Antibody variants against molybdopterin synthase sulfur carrier subunit

The target, molybdopterin synthase sulfur carrier subunit from Bacillaceae: MNKVLFFAHLRDAVGKELIEINASGKTVGELKEELTEKYHLPRMETVMTAINEEFASNDEVIQDGDEIAFIPPVSGG

The starting antibody Fv: VH: QVQLVQSGAEVKKPGASVKVSCKASGYTSTTYLMNWVRQAPGQGLEWMGEIIIKFGIPYYDEKFQGRVTMTRDTSISTAYMELSRLRSDDTAVYYCARLFHEGDVLKWYWGQGTTVTVSS VL: DIQMTQSPSFLSASVGDRVTITCRASQSIQILLAWYQQKPEKAPKRLIYKASILLSGVPSRFSGSGSGTEFTLTISSLQPEDFATYYCQQVYTPIKTFGQGTKLEIK

Co-folded model of the target and the binder:
């Protein structure tokens, strides 16, 4: 099981700050695609990902128990 | 049960800074976002920004960029908003607000407001 | 930089009336719009998110609709406690924006 955290406009698009799913074995990029389709997430391609509070690339493979956070870009950058 | 308690009213001179605190109580779940909204007398709501409590990452409205700093201290469940180089038109009530999700029930909680008066 | 414009700015109506308030976004925000109610001297209360979904405890006489750039809040049968100022807010970008508000006065 994986906890997935949503912030900024993603929080409002999902309607929840946290969901629990089984994403073990998927890449970050694959998870982004699935969640974008499910929740109609705007501009997910610009969103940074943290796994267990460390930033991760889209190619990183998610492990069981990982906590994933999607962090939209800070304004001015 | 869930409460956001803000620091008390402040009177400031132009050019000073103000730091408003917002303490969360009544639950121990993680707080992900704290919003800051202000309202000048007789005026509408103005969104100032929000902070991701877990990461300390803020999002500021362009109007306040360069003057506002949003921080938090997770050890005491408190968020802060600091506004510098105050002007008379910064006179307003400042609110903190957050979303709390209890199961499938979604609730939006507001602090009681902090009146900041900027006068020479 | 998304601007939100409400109309009307002021609305006077009687108990039992059907009331509609509109909100226009300067660009498409899909359905990522929230509605708030604020009574005098009180903090605001969020009523609706994602254009049409009522928060828990909000009376069913409130409803929201719209997408893209045009949105409405409707009160189907106005009650005395609905006397307030109403705000829309876009939540489509990380930088959120309120409309200027609509003051609803009871005749």
């Amino acid at each position: 099981m994986n906890k997935v955290l949503f912030f900024a406009h993603l929080r409002d698009a999902v309607g929840k700050e946290l969901i629990e799913i089984n994403a073990s074995g998927k890449t970050v990029g694959e998870l982004k695609e699935e969640l974008t389709e499910k929740y109609h997430l705007p501009r997910m391609e610009t969103v940074m990902t943290a796994i267990n509070e460390e930033f991760a690339s889209n190619d990183e493979v998610i492990q069981d128990g990982d906590e994933i956070a999607f962090i939209p870009p800070v304004s001015g950058g | 049960q869930v409460q956001l308690v803000q620091s008390g009213a402040e009177v400031k001179k132009p050019g000073a800074s103000v730091k408003v605190s917002c303490k969360a109580s009544g639950y121990t779940s993680t707080t992900y976002l704290m919003n800051w909204v202000r309202q000048a007398p007789g005026q509408g709501l103005e969104w100032m920004g929000e902070i991701i409590i877990k990461f300390g990452i803020p999002y500021y409205d362009e109007k306040f960029q360069g003057r506002v700093t949003m921080t938090r201290d997770t050890s005491i469940s408190t968020a802060y908003m600091e506004l510098s180089r105050l002007r008379s038109d910064d006179t307003a009530v400042y609110y903190c607000a957050r979303l709390f999700h209890e199961g499938d029930v979604l609730k939006w909680y507001w602090g009681q407001g902090t009146t900041v008066t900027v006068s020479s | 930089d998304i601007q939100m414009t409400q109309s009307p700015s002021f609305l006077s109506a009687s108990v039992g009336d059907r009331v509609t308030i509109t909100c226009r976004a300067s660009q498409s925000i899909q359905i990522l719009l929230a509605w708030y109610q604020q009574k005098p001297e009180k903090a605001p209360k969020r009523l609706i998110y994602k254009a049409s979904i009522l928060l828990s405890g909000v009376p069913s006489r409130f409803s929201g609709s719209g997408s893209g750039t045009e949105f409405t809040l409707t009160i189907s049968s106005l009650q005395p406690e609905d006397f307030a100022t109403y705000y829309c807010q876009q939540v489509y970008t990380p930088i959120k924006t309120f409309g200027q508000g609509t003051k609803l006065e009871i005749k």

The target site includes a helical stretch (H9, R11, D12, A13), the following loop (G15, K16, E17), a largely nonpolar patch (L5, F7, A50, A69, I71) bordered by acidic E53 and E67, and loops around P42 and P72. Antibody residues are marked heavy or light, and all others belong to the target. Numbering is sequential along each chain. All structures and binding effects here are computed, and none is measured.

1. Problem: What does light K50Y, in CDR-L2, do to the starting design? Solution: It is strongly disfavored by the calculation. The lysine lies against target A13 and hydrogen-bonds to its backbone, whereas the variant cannot be placed reliably on the target. A rigid ring may be unable to reproduce that flexible reach.

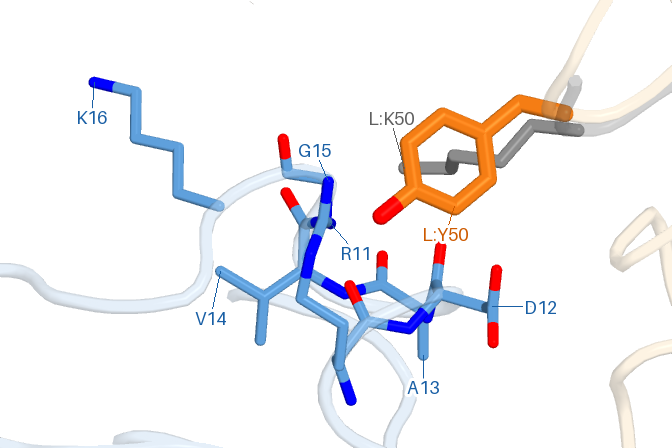
Light K50Y laid onto the earlier design's pose near target R11 to K16, with the old side chain gray, the new one orange and target residues blue. Each close-up shows one of several predicted models, with close polar atoms joined by dashes; the text counts only contacts that most of the models share.

2. Problem: How does heavy K54Y, in CDR-H2, compare with the start? Solution: It is predicted to diminish binding greatly. The lysine touches target L5 and forms salt bridges with E53 and E67. Tyrosine yields no dependable binding geometry, plausibly because this acidic pair needs a positive partner.

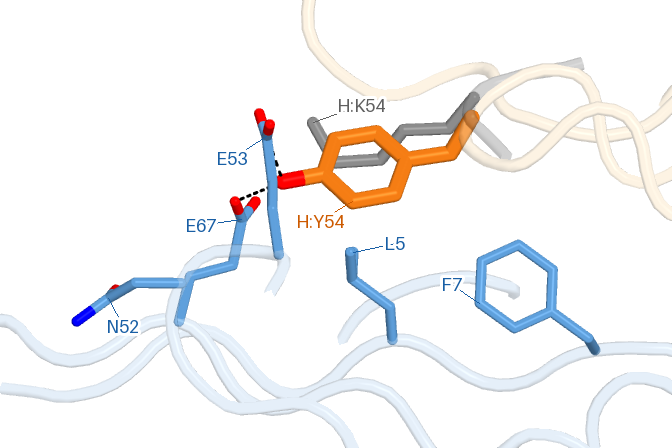
Heavy K54Y beside target L5, F7, E53 and E67.

3. Problem: What follows from light K96I, in CDR-L3? Solution: The replacement is predicted to be very harmful. Isoleucine cannot form the lysine's salt bridge with target D12, and the modelled complex becomes uncertain. A nonpolar group probably makes a poor neighbor for that carboxylate.

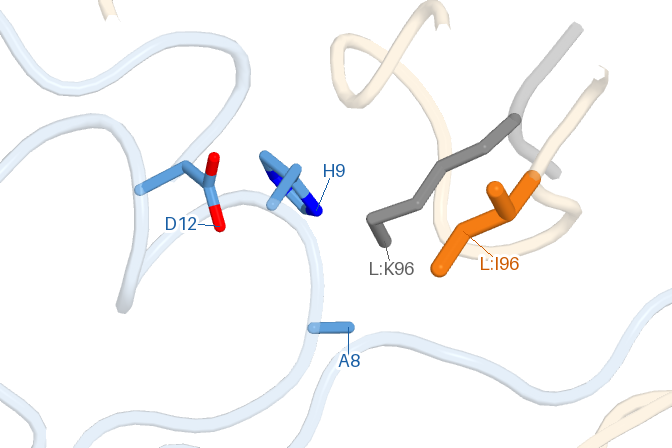
Light K96I near target A8, H9 and D12.

4. Problem: How does heavy E50V, in CDR-H2, fare? Solution: The calculation disfavors it heavily. The glutamate only grazes target A8, yet valine leaves the antibody without a trustworthy placement. So marginal a contact does not explain the loss.

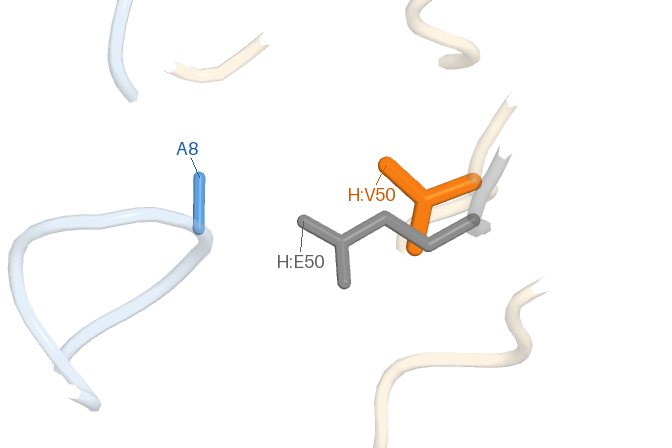
Heavy E50V next to target A8.

5. Problem: What is the effect of heavy Y59N, also in CDR-H2? Solution: It is predicted to be highly deleterious, so the start remains the best design so far. Tyrosine rests against target A8, P72 and V74 and hydrogen-bonds to the P72 backbone. Asparagine gives no reliable complex and is probably too short to span this surface.

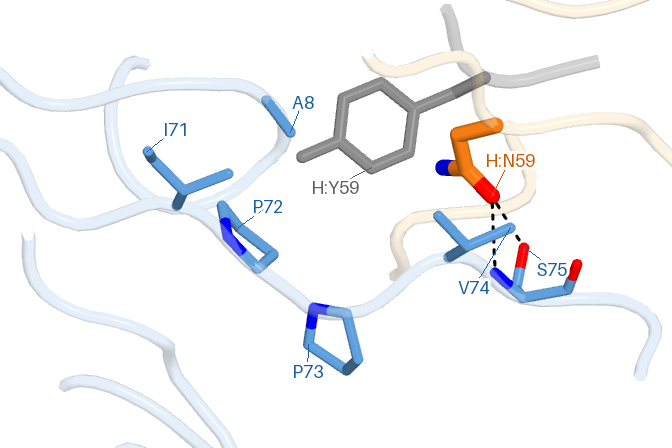
Heavy Y59N with target A8 and I71 to S75.

6. Problem: What happens with heavy H101E, in CDR-H3? Solution: It is predicted to boost binding and is carried forward. Histidine merely brushes target G15, K16 and E17, while glutamate settles against K16. Heavy T31 also gains contact with L5. A negative side chain may suit the nearby lysine, although no salt bridge appears.

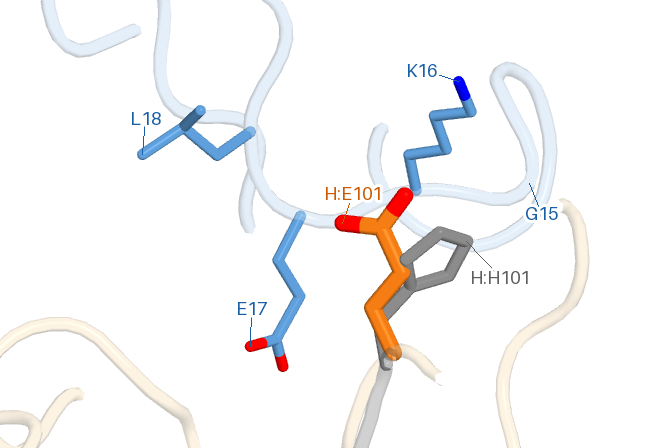
Heavy H101E alongside target G15, K16, E17 and L18.

7. Problem: What does adding heavy L33D, in CDR-H1, do? Solution: This variant is favored by the calculation and becomes the best design so far. Leucine contacts target F7 and R11; aspartate keeps F7 and hydrogen-bonds to the A8 backbone. Heavy E50 now packs against A8, and the backbones of heavy T31 and heavy E101 hydrogen-bond to R11 and E17, respectively. A shorter, polar side chain may let the loops seat more closely.

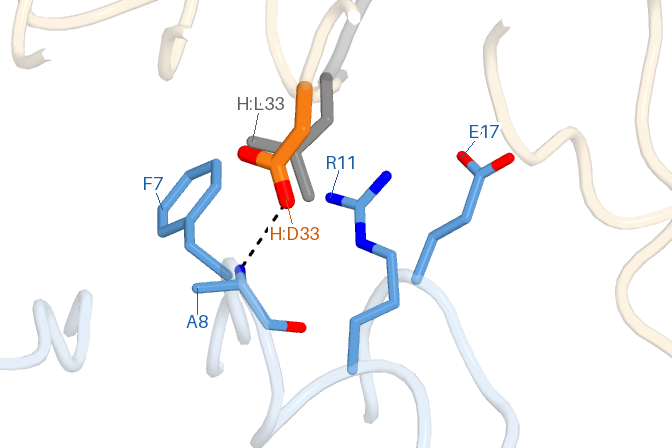
Heavy L33D among target F7, A8, R11 and E17.

8. Problem: How does heavy W108M, in CDR-H3, compare with that design? Solution: It is predicted to be beneficial and is kept. Neither residue touches the target consistently. Elsewhere, heavy L99 gains packing against R11, while light K50 loses its packing against A13. The benefit is presumably indirect, perhaps through a shift of the loop around the smaller side chain.

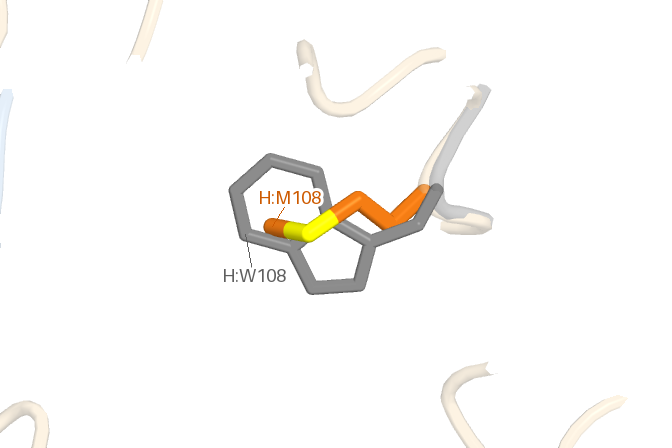
Heavy W108M, with no target residue close enough to draw.

9. Problem: What comes of heavy F55Y, in CDR-H2? Solution: The predicted effect is neutral, and phenylalanine stays. Either ring lies against target F7, A50, E53, A69 and I71. The shared aromatic surface seems to be what this patch uses, with the hydroxyl adding little.

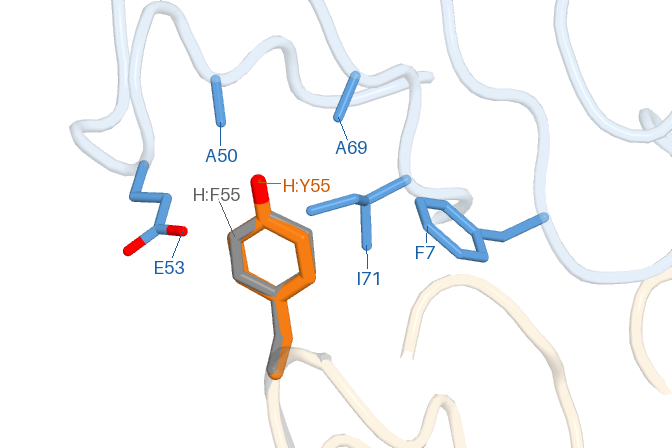
Heavy F55Y against target F7, A50, E53, A69 and I71.

10. Problem: What does heavy V105S, in CDR-H3, change? Solution: It is predicted to be harmless but is not adopted. Neither side chain has a lasting target contact. Light K50 regains packing against A13, while heavy L106 loses K16 and light K96 loses its salt bridge with D12. These shifts may offset each other, and they suggest that the bridge alone does not explain the light K96I result.

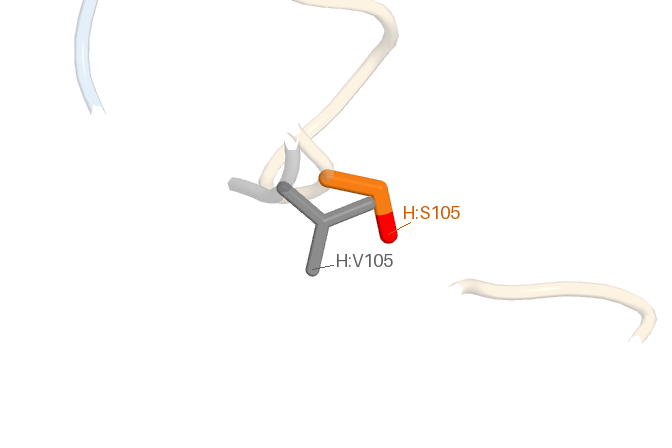
Heavy V105S, with no target residue within drawing range.

11. Problem: How does the design respond to heavy I57V, in CDR-H2? Solution: The calculation neither favors nor disfavors it, so isoleucine remains. Both residues touch target I71, and heavy Q65 picks up a contact with G77. The smaller branched side chain apparently covers this nonpolar spot adequately.

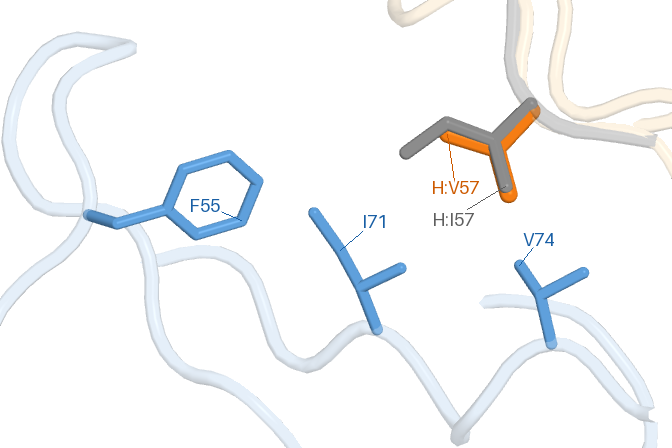
Heavy I57V near the target's F55, I71 and V74.

12. Problem: What is the outcome of light P94A, in CDR-L3? Solution: Predicted binding is about unchanged, and proline is retained. Proline sits against target H9 and P72, whereas alanine hydrogen-bonds to H9 through its backbone. Replacing proline frees a backbone NH, and the new bond may compensate for the lost packing.

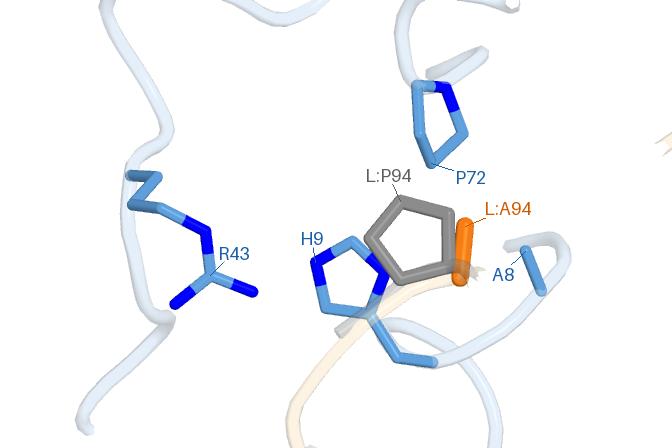
Light P94A with target A8, H9, R43 and P72.

13. Problem: What does reversing a CDR-H3 charge with heavy E101K do? Solution: It is predicted to be harmful, so glutamate stays. Glutamate packs against target K16 and E17 and makes backbone-mediated hydrogen bonds with E17, which lysine scarcely reaches. Heavy R98 also loses its salt bridge with E17, along with its close approach to the like-charged R11. Repulsion from K16 could explain why glutamate outranks lysine, with the mostly uncharged histidine lacking glutamate's attraction.

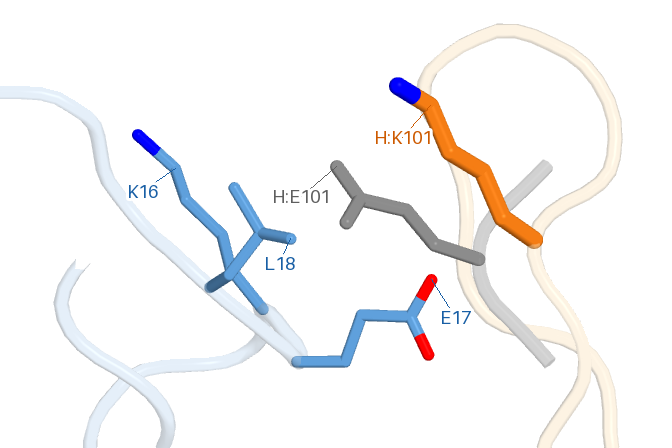
Heavy E101K beside target K16, E17 and L18.

14. Problem: Where does heavy T31D, in CDR-H1, rank? Solution: It is predicted to be neutral and is not carried forward. Aspartate preserves threonine's contact with target L5 and its backbone hydrogen bond to R11, and adds a salt bridge with K3. Meanwhile, the negative charges of heavy E101 and target E17 come close, which may cancel the gain.

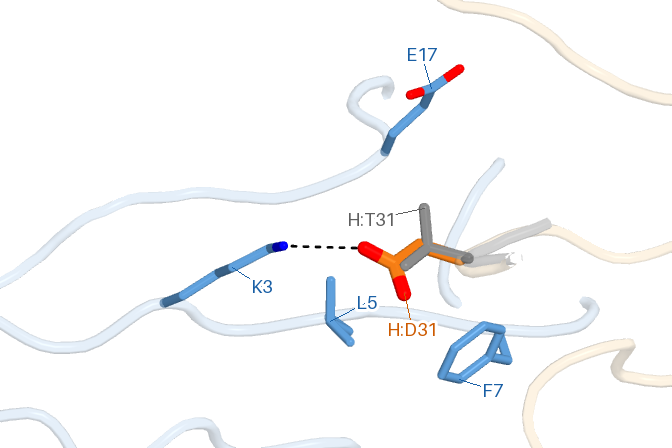
Heavy T31D near target K3, L5, F7 and E17.

15. Problem: What results from heavy L106N, in CDR-H3? Solution: The calculation finds it harmless but no better, and leucine is kept. Leucine lies against target R11, G15 and K16, while asparagine holds no steady contact. Its neighbors rearrange: heavy T31 hydrogen-bonds to E17 instead of R11, heavy L99 trades packing against R11 for a backbone hydrogen bond to it, and heavy E101 exchanges its backbone bond to E17 for a salt bridge with R11. This network may make up for the lost packing.

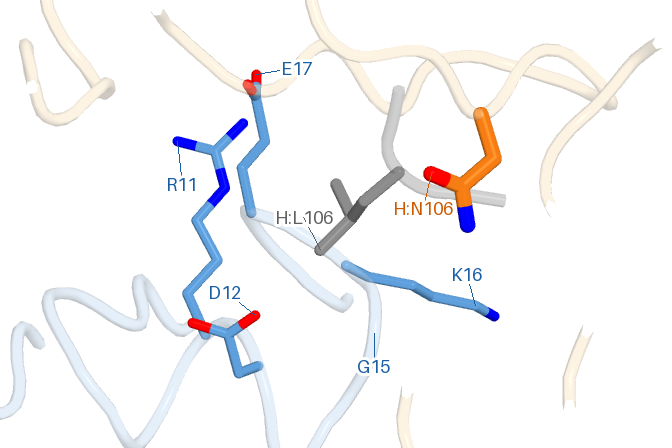
Heavy L106N with target R11, D12, G15, K16 and E17.

The best design overall carries heavy L33D/H101E/W108M and is strongly favored over the start by the calculation, with a confidently predicted interface: VH: QVQLVQSGAEVKKPGASVKVSCKASGYTSTTYDMNWVRQAPGQGLEWMGEIIIKFGIPYYDEKFQGRVTMTRDTSISTAYMELSRLRSDDTAVYYCARLFEEGDVLKMYWGQGTTVTVSS VL: DIQMTQSPSFLSASVGDRVTITCRASQSIQILLAWYQQKPEKAPKRLIYKASILLSGVPSRFSGSGSGTEFTLTISSLQPEDFATYYCQQVYTPIKTFGQGTKLEIK

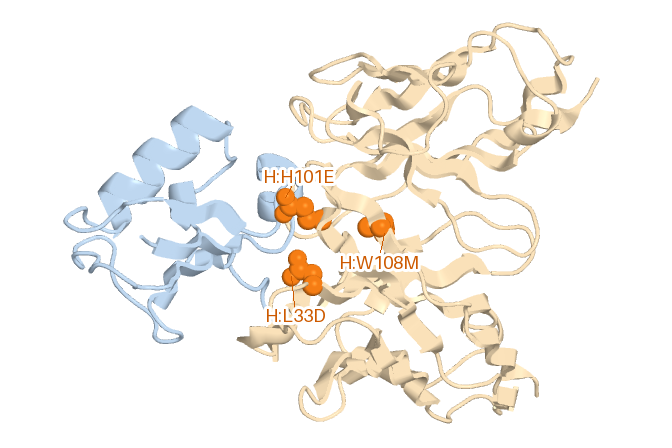
The whole final complex, with the target pale blue, the binder pale orange and side chains that differ from the start as orange spheres.

The predictions favor a binder that covers the target's nonpolar surface and matches the charges around it. The patch around F7 and I71 takes an aromatic ring at heavy 55, flanked by heavy I52 and either isoleucine or valine at heavy 57. Heavy Y59 reaches the P72 loop, and heavy K54 pairs with E53 and E67. Light K50 and light K96 meet the helix at A13 and D12. Acidic side chains are preferred at heavy 33, by the A8 backbone, and at heavy 101, by K16. Away from direct contact, methionine is favored over tryptophan at heavy 108.

The replacements tried at heavy 31, heavy 105, heavy 106 and light 94 are tolerated without predicted gain. The calculations advise against exchanging the interface lysines for aromatic or nonpolar residues, shortening heavy Y59, putting valine in place of heavy E50, or placing a positive charge at heavy 101.